Scientist: The target is the UPF0250 protein COB33_01875 from a Thiotrichaceae bacterium, possibly just one domain of it. The site spans several strands, nearby loops and one side of a helix. The binder is a nanobody, numbered sequentially along its chain rather than by an antibody scheme.

The target sequence is: MSGDKTETLLAFPCEFPIKAIGKQRDDLDAIVFSIVLKHVPGLSEGAVRSRPSSKGNYCSITVTFTAISQAQIEAIYHDFKDCEHITMTL

The starting nanobody is: EVQLQASGGGLVQAGGSLRLSCAASRSISSDGKNGWYRQAPGKQRELVASITGFGFTDYPDSVKGRFAISRDNAENTVYLQMNSLKPEDTAVYYCNTVLDDGEQFWGQGTQVTVSS

Predicted starting complex, target first:
């Protein structure tokens, strides 16, 4: 039973492009990949895209995976929130 | 560039409610994220609510269950419903938009004052 309001617009399974943003650094994609991999067994490194912000001060890492539940996505968001190198999630 | 206008602040007694609005100058993308932050005198700005384009919300424990963020994409507006207000909620409230490339845009603040 859910006690919190959450959006339920997603029908699972679905392709979900989760994004993490942090200050530019060489290994941000590896950090983000390792976090998502914990929750998505078999995740390919080919699922990861890296894009600098328009001014180059930040890097946006997108990991596209097949999400199987709301709880899976929320667990990844939680781990991103705990990571010091990730300043924002989308 | 996105211009944001925050409004709806004011003076309210403890236990009361307020609804803040943040109007965007252009369409707010389903790929982005919107947030409300607050800053009390002598304190750092802190997140009080965020909502992603897919509707995932996040709240700190201090406001969870009392505040609710929502988006109206047709109106290009983000709302913060603030219930059961406490004097500790007194602050200047700022809204922001984060675009899908990580660029952030901020509104001007709106003052919320909760009297005991």
């Amino acid at each position: 039973m859910s006690g919190d309001k959450t959006e339920t617009l997603l029908a699972f399974p679905c392709e979900f492009p989760i994004k993490a943003i942090g200050k530019q650094r060489d290994d941000l994609d590896a950090i983000v990949f390792s976090i998502v991999l914990k929750h998505v067994p078999g995740l390919s490194e080919g699922a990861v895209r890296s894009r600098p912000s328009s001014k180059g001060n930040y890097c946006s890492i997108t990991v596209t995976f097949t999400a199987i539940s709301q709880a899976q996505i929320e667990a990844i968001y939680h781990d991103f929130k705990d990571c010091e190198h990730i300043t924002m999630t989308l | 560039e996105v211009q944001l206008q925050a409004s709806g602040g004011g003076l309210v007694q403890a236990g009361g409610s307020l609804r803040l609005s943040c109007a965007a100058s252009r369409s707010i993308s389903s790929d982005g994220k919107n947030g409300w932050y607050r800053q009390a005198p002598g304190k750092q700005r802190e997140l009080v609510a965020s909502i992603t384009g897919f509707g995932f919300t996040d709240y700190p424990d201090s406001v969870k269950g009392r505040f609710a963020i929502s988006r109206d994409n047709a109106e290009n507006t983000v709302y913060l419903q603030m219930n059961s207000l406490k004097p500790e909620d007194t602050a200047v409230y700022y809204c922001n938009t984060v675009l899908d490339d990580g660029e952030q845009f901020w509104g001007q603040g709106t003052q919320v004052t909760v009297s005991s």

Colleague: All the structures and binding changes here are computational predictions, not observations. Every replacement is in the nanobody, and each mutant is compared with the parent sequence, the best design up to that point.

Scientist: What comes of Phe54Gly in CDR2 with Val98Ile and Asp100Glu in CDR3? Phe54 rests on target Leu10, Phe16 and Pro17, Val98 on target Met88 and Leu90, and Asp100 forms a salt bridge with target Arg51.

Colleague: Predicted affinity rises, and this becomes the parent sequence. The pose shifts, Gly54 gives up most of the ring's contact, and Ile98 keeps valine's partners. Glu100 pairs with target Lys19 as well as Arg51, so its longer reach may help, though the replacements can't be separated.

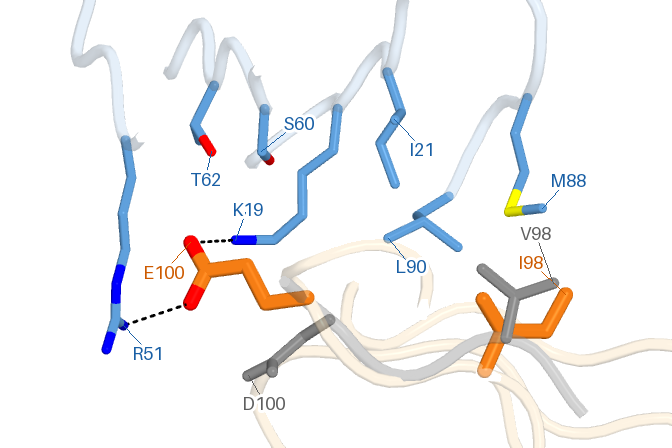
Asp100Glu and Val98Ile near target Lys19, Arg51, Met88 and Leu90, with old side chains gray, new ones orange and target residues blue. Here and below, any dashes link polar atoms that lie close in one sampled model; only those that persist from model to model count as bonds in the text.

Scientist: And Gly55Asp, Ile98Pro and Gly102Arg? Gly55 grazes target Leu10 and Phe16, Ile98 sits against target Met88 and Leu90, and Gly102 is just within reach of target Ile21 and Met88.

Colleague: This mutant is far less likely to bind, by the model, and has no reliable pose. Proline may distort CDR3, but either new charge could also be responsible.

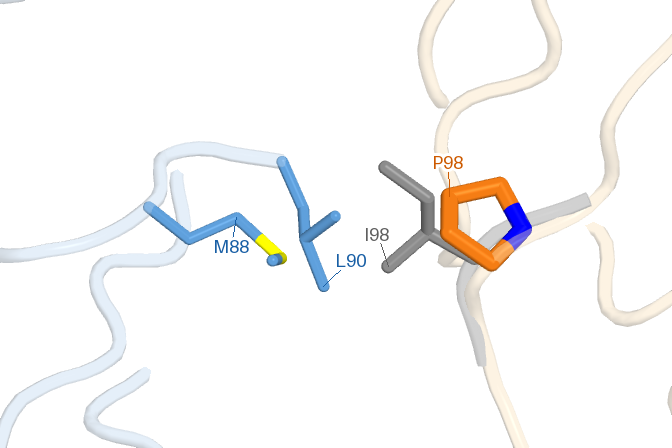
Ile98Pro overlaid on the parent's pose, beside target Met88 and Leu90.

Scientist: What about Gly54Arg, Thr57Ala, Leu99Thr and Gln104His? The old residues make only light contact: Gly54 around target Phe16, Thr57 around target Glu7, Leu99 with target Ile21 and Leu90, and Gln104 with target Met88.

Colleague: Predicted affinity falls steeply, and no dependable complex emerges. Arginine may sit poorly against a nonpolar patch, though that is only one possibility.

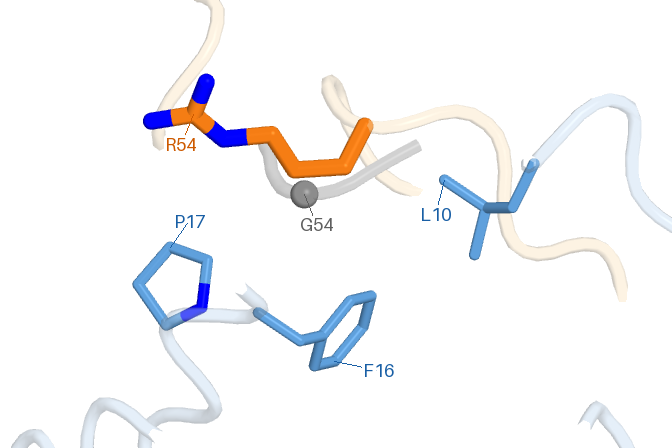
Gly54Arg with target Leu10, Phe16 and Pro17.

Scientist: Binder Phe56 nestles among target Phe16, Gln70, Ile73, Glu74 and Tyr77. How does Phe56Met fare with Asp31Asn and Gly102Asn, where Asp31 brushes target Lys19 and Leu90, and Gly102 brushes target Ile21 and Met88?

Colleague: It is less likely to bind, by the model. Met56 keeps the same neighbors and adds target Leu10, while Asn102 meets target Tyr58. Those contacts don't explain the drop, but losing a rigid ring or an acidic charge might.

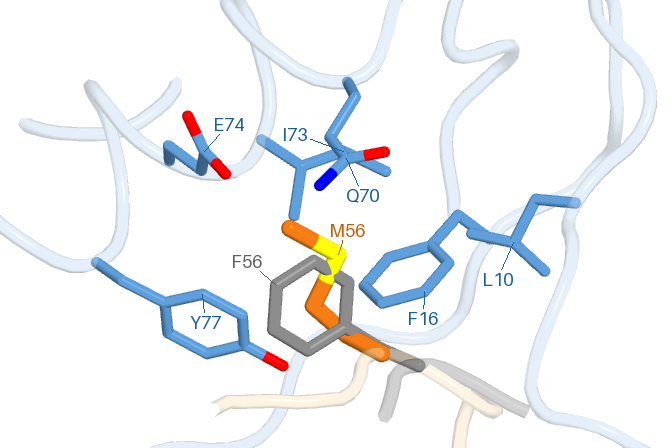
Phe56Met among target Leu10, Phe16, Gln70, Ile73, Glu74 and Tyr77.

Scientist: What does Gly55Ser do alone, given the glycine's faint contact with target Leu10 and Phe16?

Colleague: It brings a large fall in predicted affinity, with no trustworthy pose. Perhaps CDR2, as arranged in this parent, has trouble accommodating a side chain there.

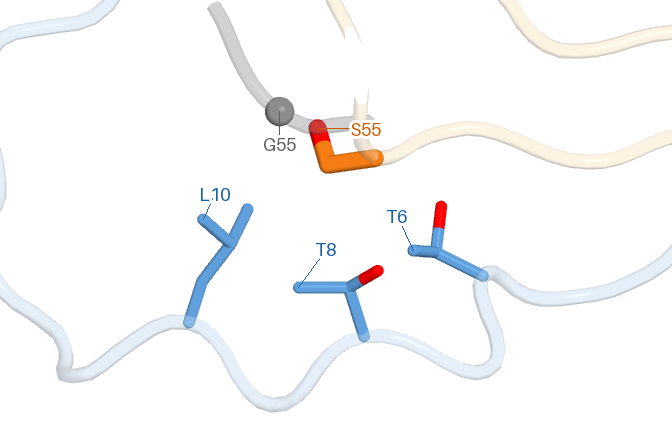
Gly55Ser near target Thr6, Thr8 and Leu10.

Scientist: In CDR1, Lys33 hydrogen-bonds to the backbone of target Thr89 and lies against target Leu90. What happens with Lys33Gln?

Colleague: The model makes binding much less likely and cannot place the nanobody with confidence. Glutamine is shorter and neutral, so lysine's reach and charge probably matter here, next to the target's C-terminus.

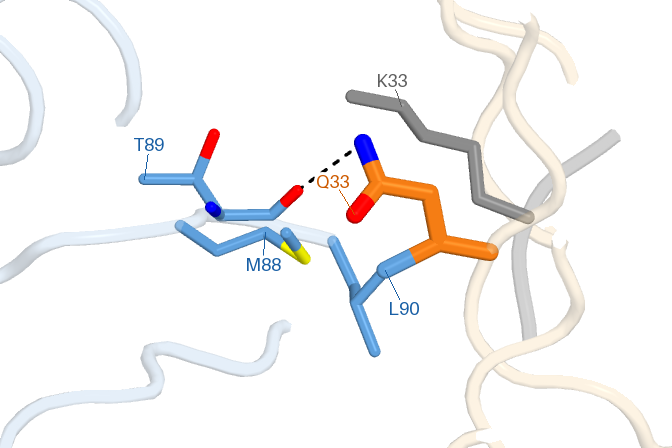
Lys33Gln beside target Met88, Thr89 and Leu90.

Scientist: How about Gly54Ala with Phe56Tyr? Gly54 skims target Leu10, Phe16 and Pro17, and Phe56 lies between target Phe16 and the helix.

Colleague: Predicted affinity holds about steady, so the parent sequence stays. Ala54 settles on target Phe16 and Pro17, and Tyr56 keeps the ring's contacts while adding target Leu10. The site seems to accept this conservative pair.

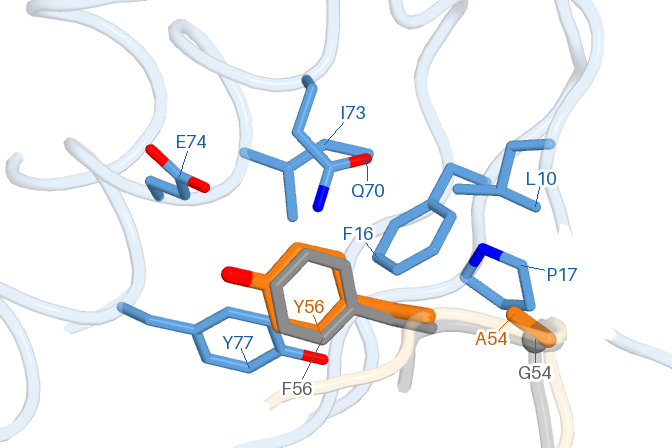
Phe56Tyr and Gly54Ala with target Leu10, Phe16, Pro17, Ile73 and Tyr77.

Scientist: And Gly55Trp, Glu100Val and Gln104Met? Glu100 pairs with target Lys19 and Arg51, while Gly55 and Gln104 lie loosely by target Leu10 and Met88, respectively.

Colleague: Down goes predicted affinity, by a wide margin, leaving no credible pose. Valine cannot form salt bridges, and tryptophan may crowd CDR2.

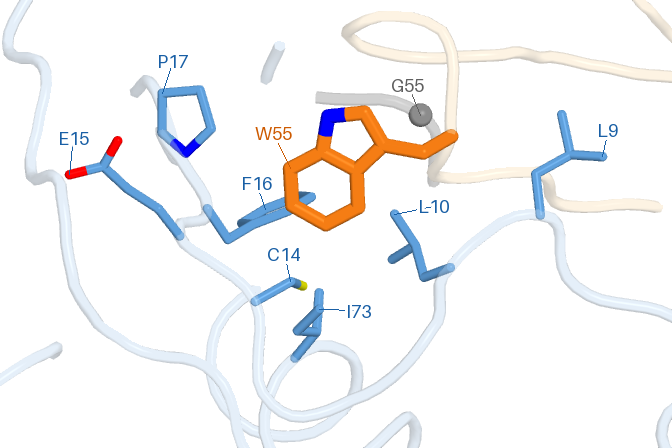
Gly55Trp overlaid on the parent's pose, near target Leu9, Leu10, Phe16 and Ile73.

Scientist: What of Leu99Asp, Glu100Pro and Gly102Glu? Leu99 and Gly102 both graze target Ile21, and Glu100 has its salt bridges to target Lys19 and Arg51.

Colleague: By the model, binding is less likely. Glu102 lies against target Ile21 and Tyr58, but Pro100 and Asp99 make little contact, and binder Asp101 comes off target Ser53. The lost salt bridges are a plausible cause.

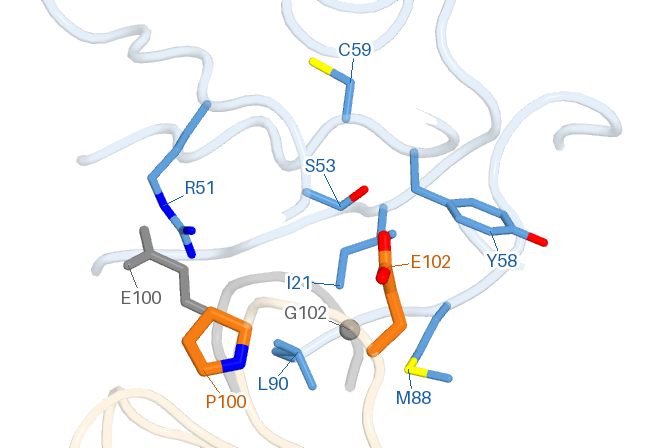
Glu100Pro and Gly102Glu near target Ile21, Arg51, Ser53 and Tyr58.

Scientist: Consider Ser30Glu, Gly53Ser, Gly55Ser and Gly102Ile. Binder Ser30 and Gly53 have no steady partner, Gly55 brushes target Leu10 and Phe16, and Gly102 brushes target Ile21 and Met88.

Colleague: Predicted affinity climbs, and all four pass into the parent sequence. In a shifted pose, Ile102 covers target Ile21, Tyr58 and Met88, a good chemical match for a nonpolar side chain. Binder Ser53 hydrogen-bonds to the backbone of target Leu90, and Glu30 approaches target Lys19 and Arg51. No single replacement can take the credit, but the effect of Gly55Ser evidently depends on its surroundings.

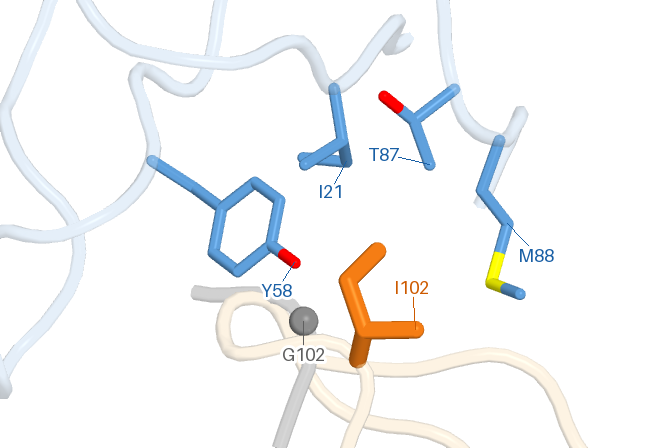
Gly102Ile with target Ile21, Tyr58, Thr87 and Met88.

Scientist: Binder Asp101 now hydrogen-bonds to target Ser53 and Ser54, and Ile102 covers target Ile21, Tyr58 and Met88. What do Asp101Ala and Ile102Lys do?

Colleague: They lower predicted affinity. Lys102 keeps isoleucine's neighbors, but Ala101 has no steady contact, and binder Glu103 loses its salt bridge with target Lys55. A weaker polar hold on that loop, or a charge on the nonpolar patch, could account for it.

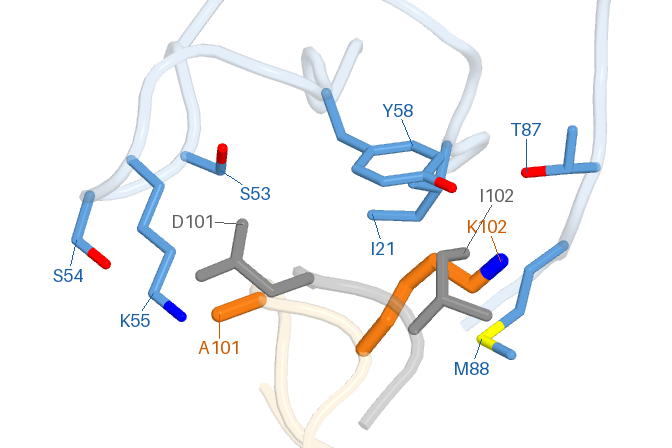
Ile102Lys and Asp101Ala near target Ile21, Ser53, Ser54, Lys55, Tyr58 and Met88.

Scientist: And Glu100Leu alone? Besides pairing with target Lys19 and Arg51, the glutamate hydrogen-bonds to target Ser60 and touches target Ile21 and Leu90.

Colleague: The mutant is less likely to bind, by the model. Leu100 rests only on target Ser53. With no other replacement involved, this is good evidence that the basic patch favors an acidic partner.

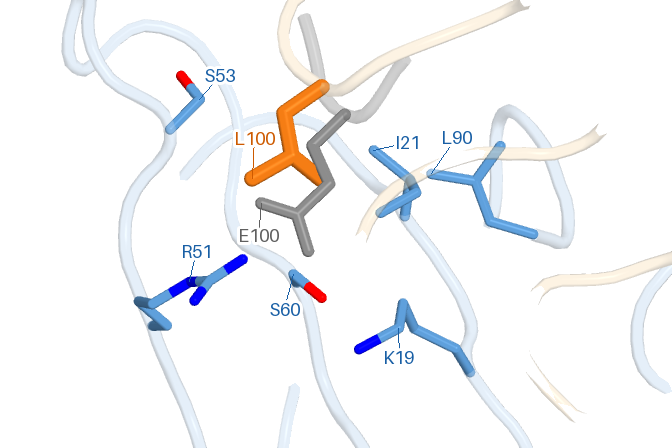
Glu100Leu among target Lys19, Ile21, Arg51, Ser53 and Ser60.

Scientist: Binder Glu103 forms a salt bridge with target Lys55. What about Glu103Asp?

Colleague: Predicted affinity is essentially unchanged, and the glutamate stays. Asp103 keeps the bridge, suggesting that the flexible lysine can reach either acid.

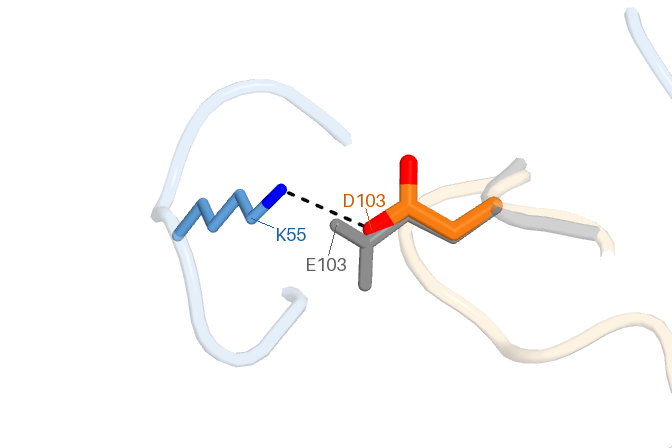
Glu103Asp beside target Lys55.

Scientist: How do Asp31Glu and Asn34Gln fare? Asp31 currently pairs with target Arg51, and Asn34 has no steady target contact.

Colleague: Binding becomes more likely, by the model, and both join the parent sequence. Yet Glu31 only grazes target Arg51 and Leu90, and Gln34 finds no partner. Binder Thr57 gains a hydrogen bond to the backbone of target Glu7 and contact with target Leu9, so the benefit may be indirect.

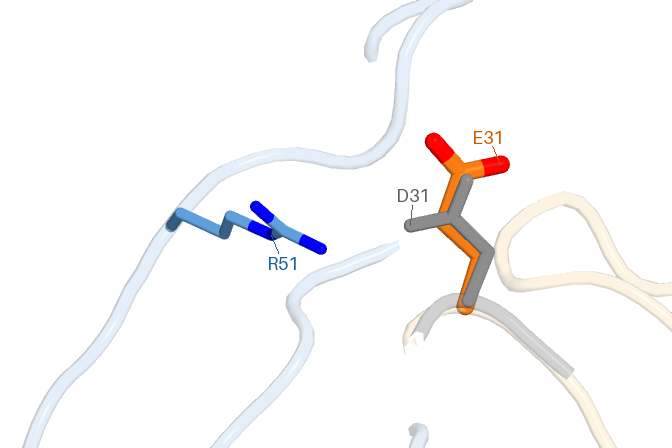
Asp31Glu beside target Arg51.

Scientist: What about Lys33His with Glu103Val? Lys33 bonds to the backbone of target Thr89, and Glu103 pairs with target Lys55.

Colleague: Predicted affinity falls sharply. His33 still touches target Leu90 but loses the backbone bond, Val103 has no steady contact, and binder Asp101 loses hydrogen bonds to the target loop. Removing polar anchors in separate places probably loosens the whole interface.

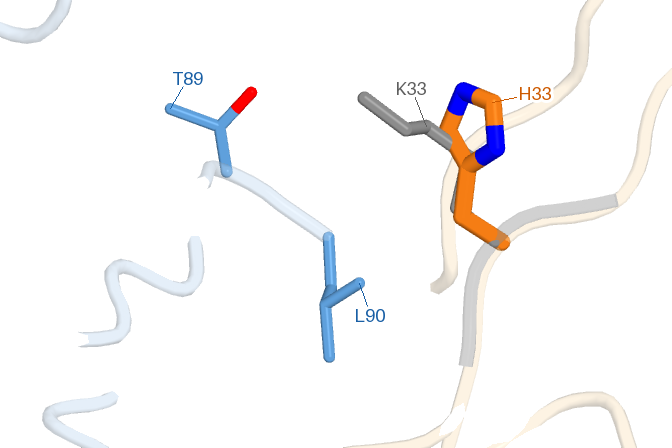
Lys33His with target Thr89 and Leu90.

Scientist: And Gly54Pro, Tyr59Met and Asp101Tyr? Gly54 skims target Phe16 and its neighbors, Tyr59 leans on target Glu7, and Asp101 hydrogen-bonds along target Ser53, Ser54 and Lys55.

Colleague: The model rates this far less likely to bind and offers no convincing pose. Tyrosine is unlikely to reproduce aspartate's compact bonding, and proline may strain CDR2.

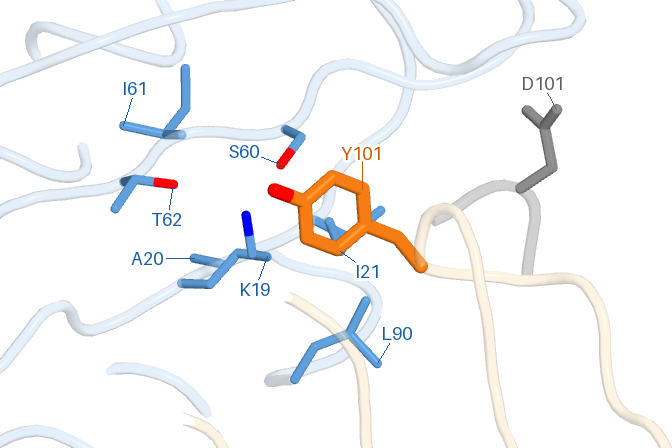
Asp101Tyr overlaid on the parent's pose, near target Lys19, Ile21, Ser60 and Leu90.

Scientist: What happens with Ser55His and Ile98Phe? Binder Ser55 lightly touches target Leu9 and Leu10, and Ile98 rests on target Met88 and Leu90.

Colleague: There is a large drop in predicted affinity. The pose moves, and His55 bonds to the backbone of target Thr8. However, Phe98 misses target Leu90, and binder Phe56 pulls away from target Phe16, Gln70 and Ile73. The added bulk seems to gain contacts at the expense of more valuable ones.

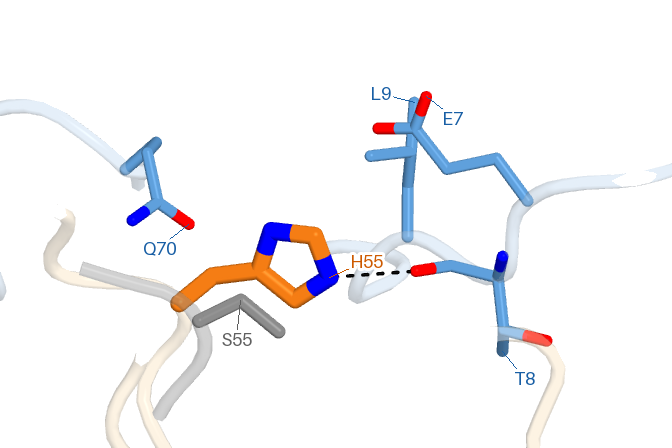
Ser55His near target Glu7, Thr8, Leu9 and Gln70, with the parent overlaid on the mutant's pose.

Scientist: And Gly54Met, Thr57Phe and Glu103Tyr? Gly54 skims target Phe16, Thr57 holds target Glu7 and Leu9, and Glu103 pairs with target Lys55.

Colleague: Predicted affinity plunges, and the pose is too uncertain to read. Tyrosine gives up the charge pairing, and the larger CDR2 side chains may not fit together.

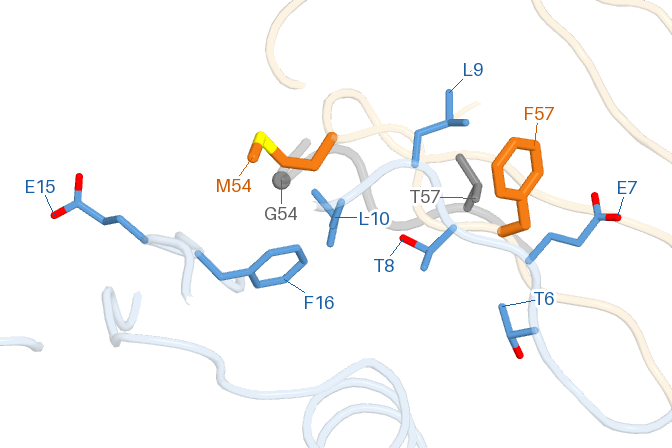
Thr57Phe and Gly54Met near target Glu7, Leu9, Leu10 and Phe16.

Scientist: What does Leu99Asp do alone? The leucine makes only marginal contact with target Leu90.

Colleague: Predicted affinity rises, and the replacement is kept, although it was earlier part of a mutant that fared worse. Asp99 itself hardly meets the target. Binder Glu31 gains a salt bridge with target Arg51, and Glu103 settles against target Lys55, while Asp101 loses a hydrogen bond to target Ser54. Extra negative charge near a basic surface may help, but no direct contact explains the gain.

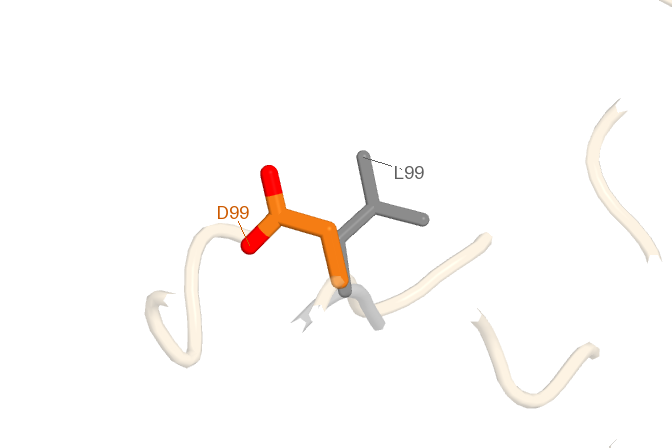
Leu99Asp, with no target residue close enough to be drawn.

Scientist: Which design comes out best overall?

Colleague: That one, with a confidently modelled interface and predicted affinity far above the start. It carries Ser30Glu, Asp31Glu, Asn34Gln, Gly53Ser, Phe54Gly, Gly55Ser, Val98Ile, Leu99Asp, Asp100Glu and Gly102Ile.

Its sequence is: EVQLQASGGGLVQAGGSLRLSCAASRSISEEGKQGWYRQAPGKQRELVASITSGSFTDYPDSVKGRFAISRDNAENTVYLQMNSLKPEDTAVYYCNTIDEDIEQFWGQGTQVTVSS

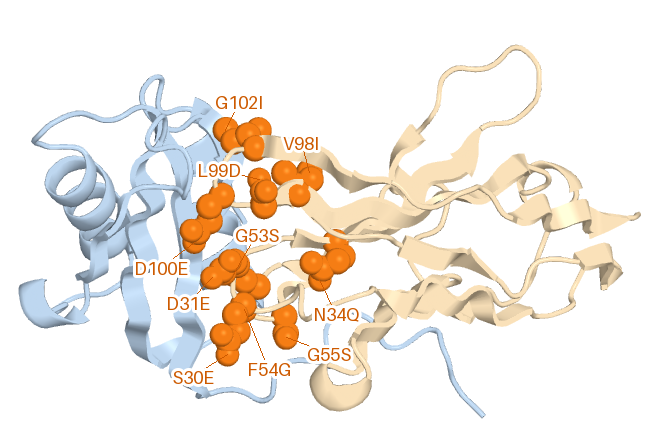
The whole final complex, with the target pale blue, the binder pale orange and side chains that differ from the start as orange spheres.

Scientist: So what does this target want from a binder?

Colleague: The predictions favor acids facing its basic residues: binder Glu100 for target Lys19 and Arg51, Glu31 for target Arg51, and glutamate or aspartate at binder position 103 for target Lys55. Binder Asp101 grips the loop around that lysine, while binder Lys33 and Ser53 bond to the backbone at the target's C-terminus.

For packing, they favor an aromatic ring at binder position 56, between target Phe16 and the helix, with binder Ile98 on target Met88 and Leu90, and binder Ile102 on target Ile21, Tyr58 and Met88. They argue against replacing Lys33 or removing the acids at binder positions 100, 101 and 103. Bulky residues at binder positions 54 and 55, and prolines in these loops, also look risky, though that evidence comes from combined replacements.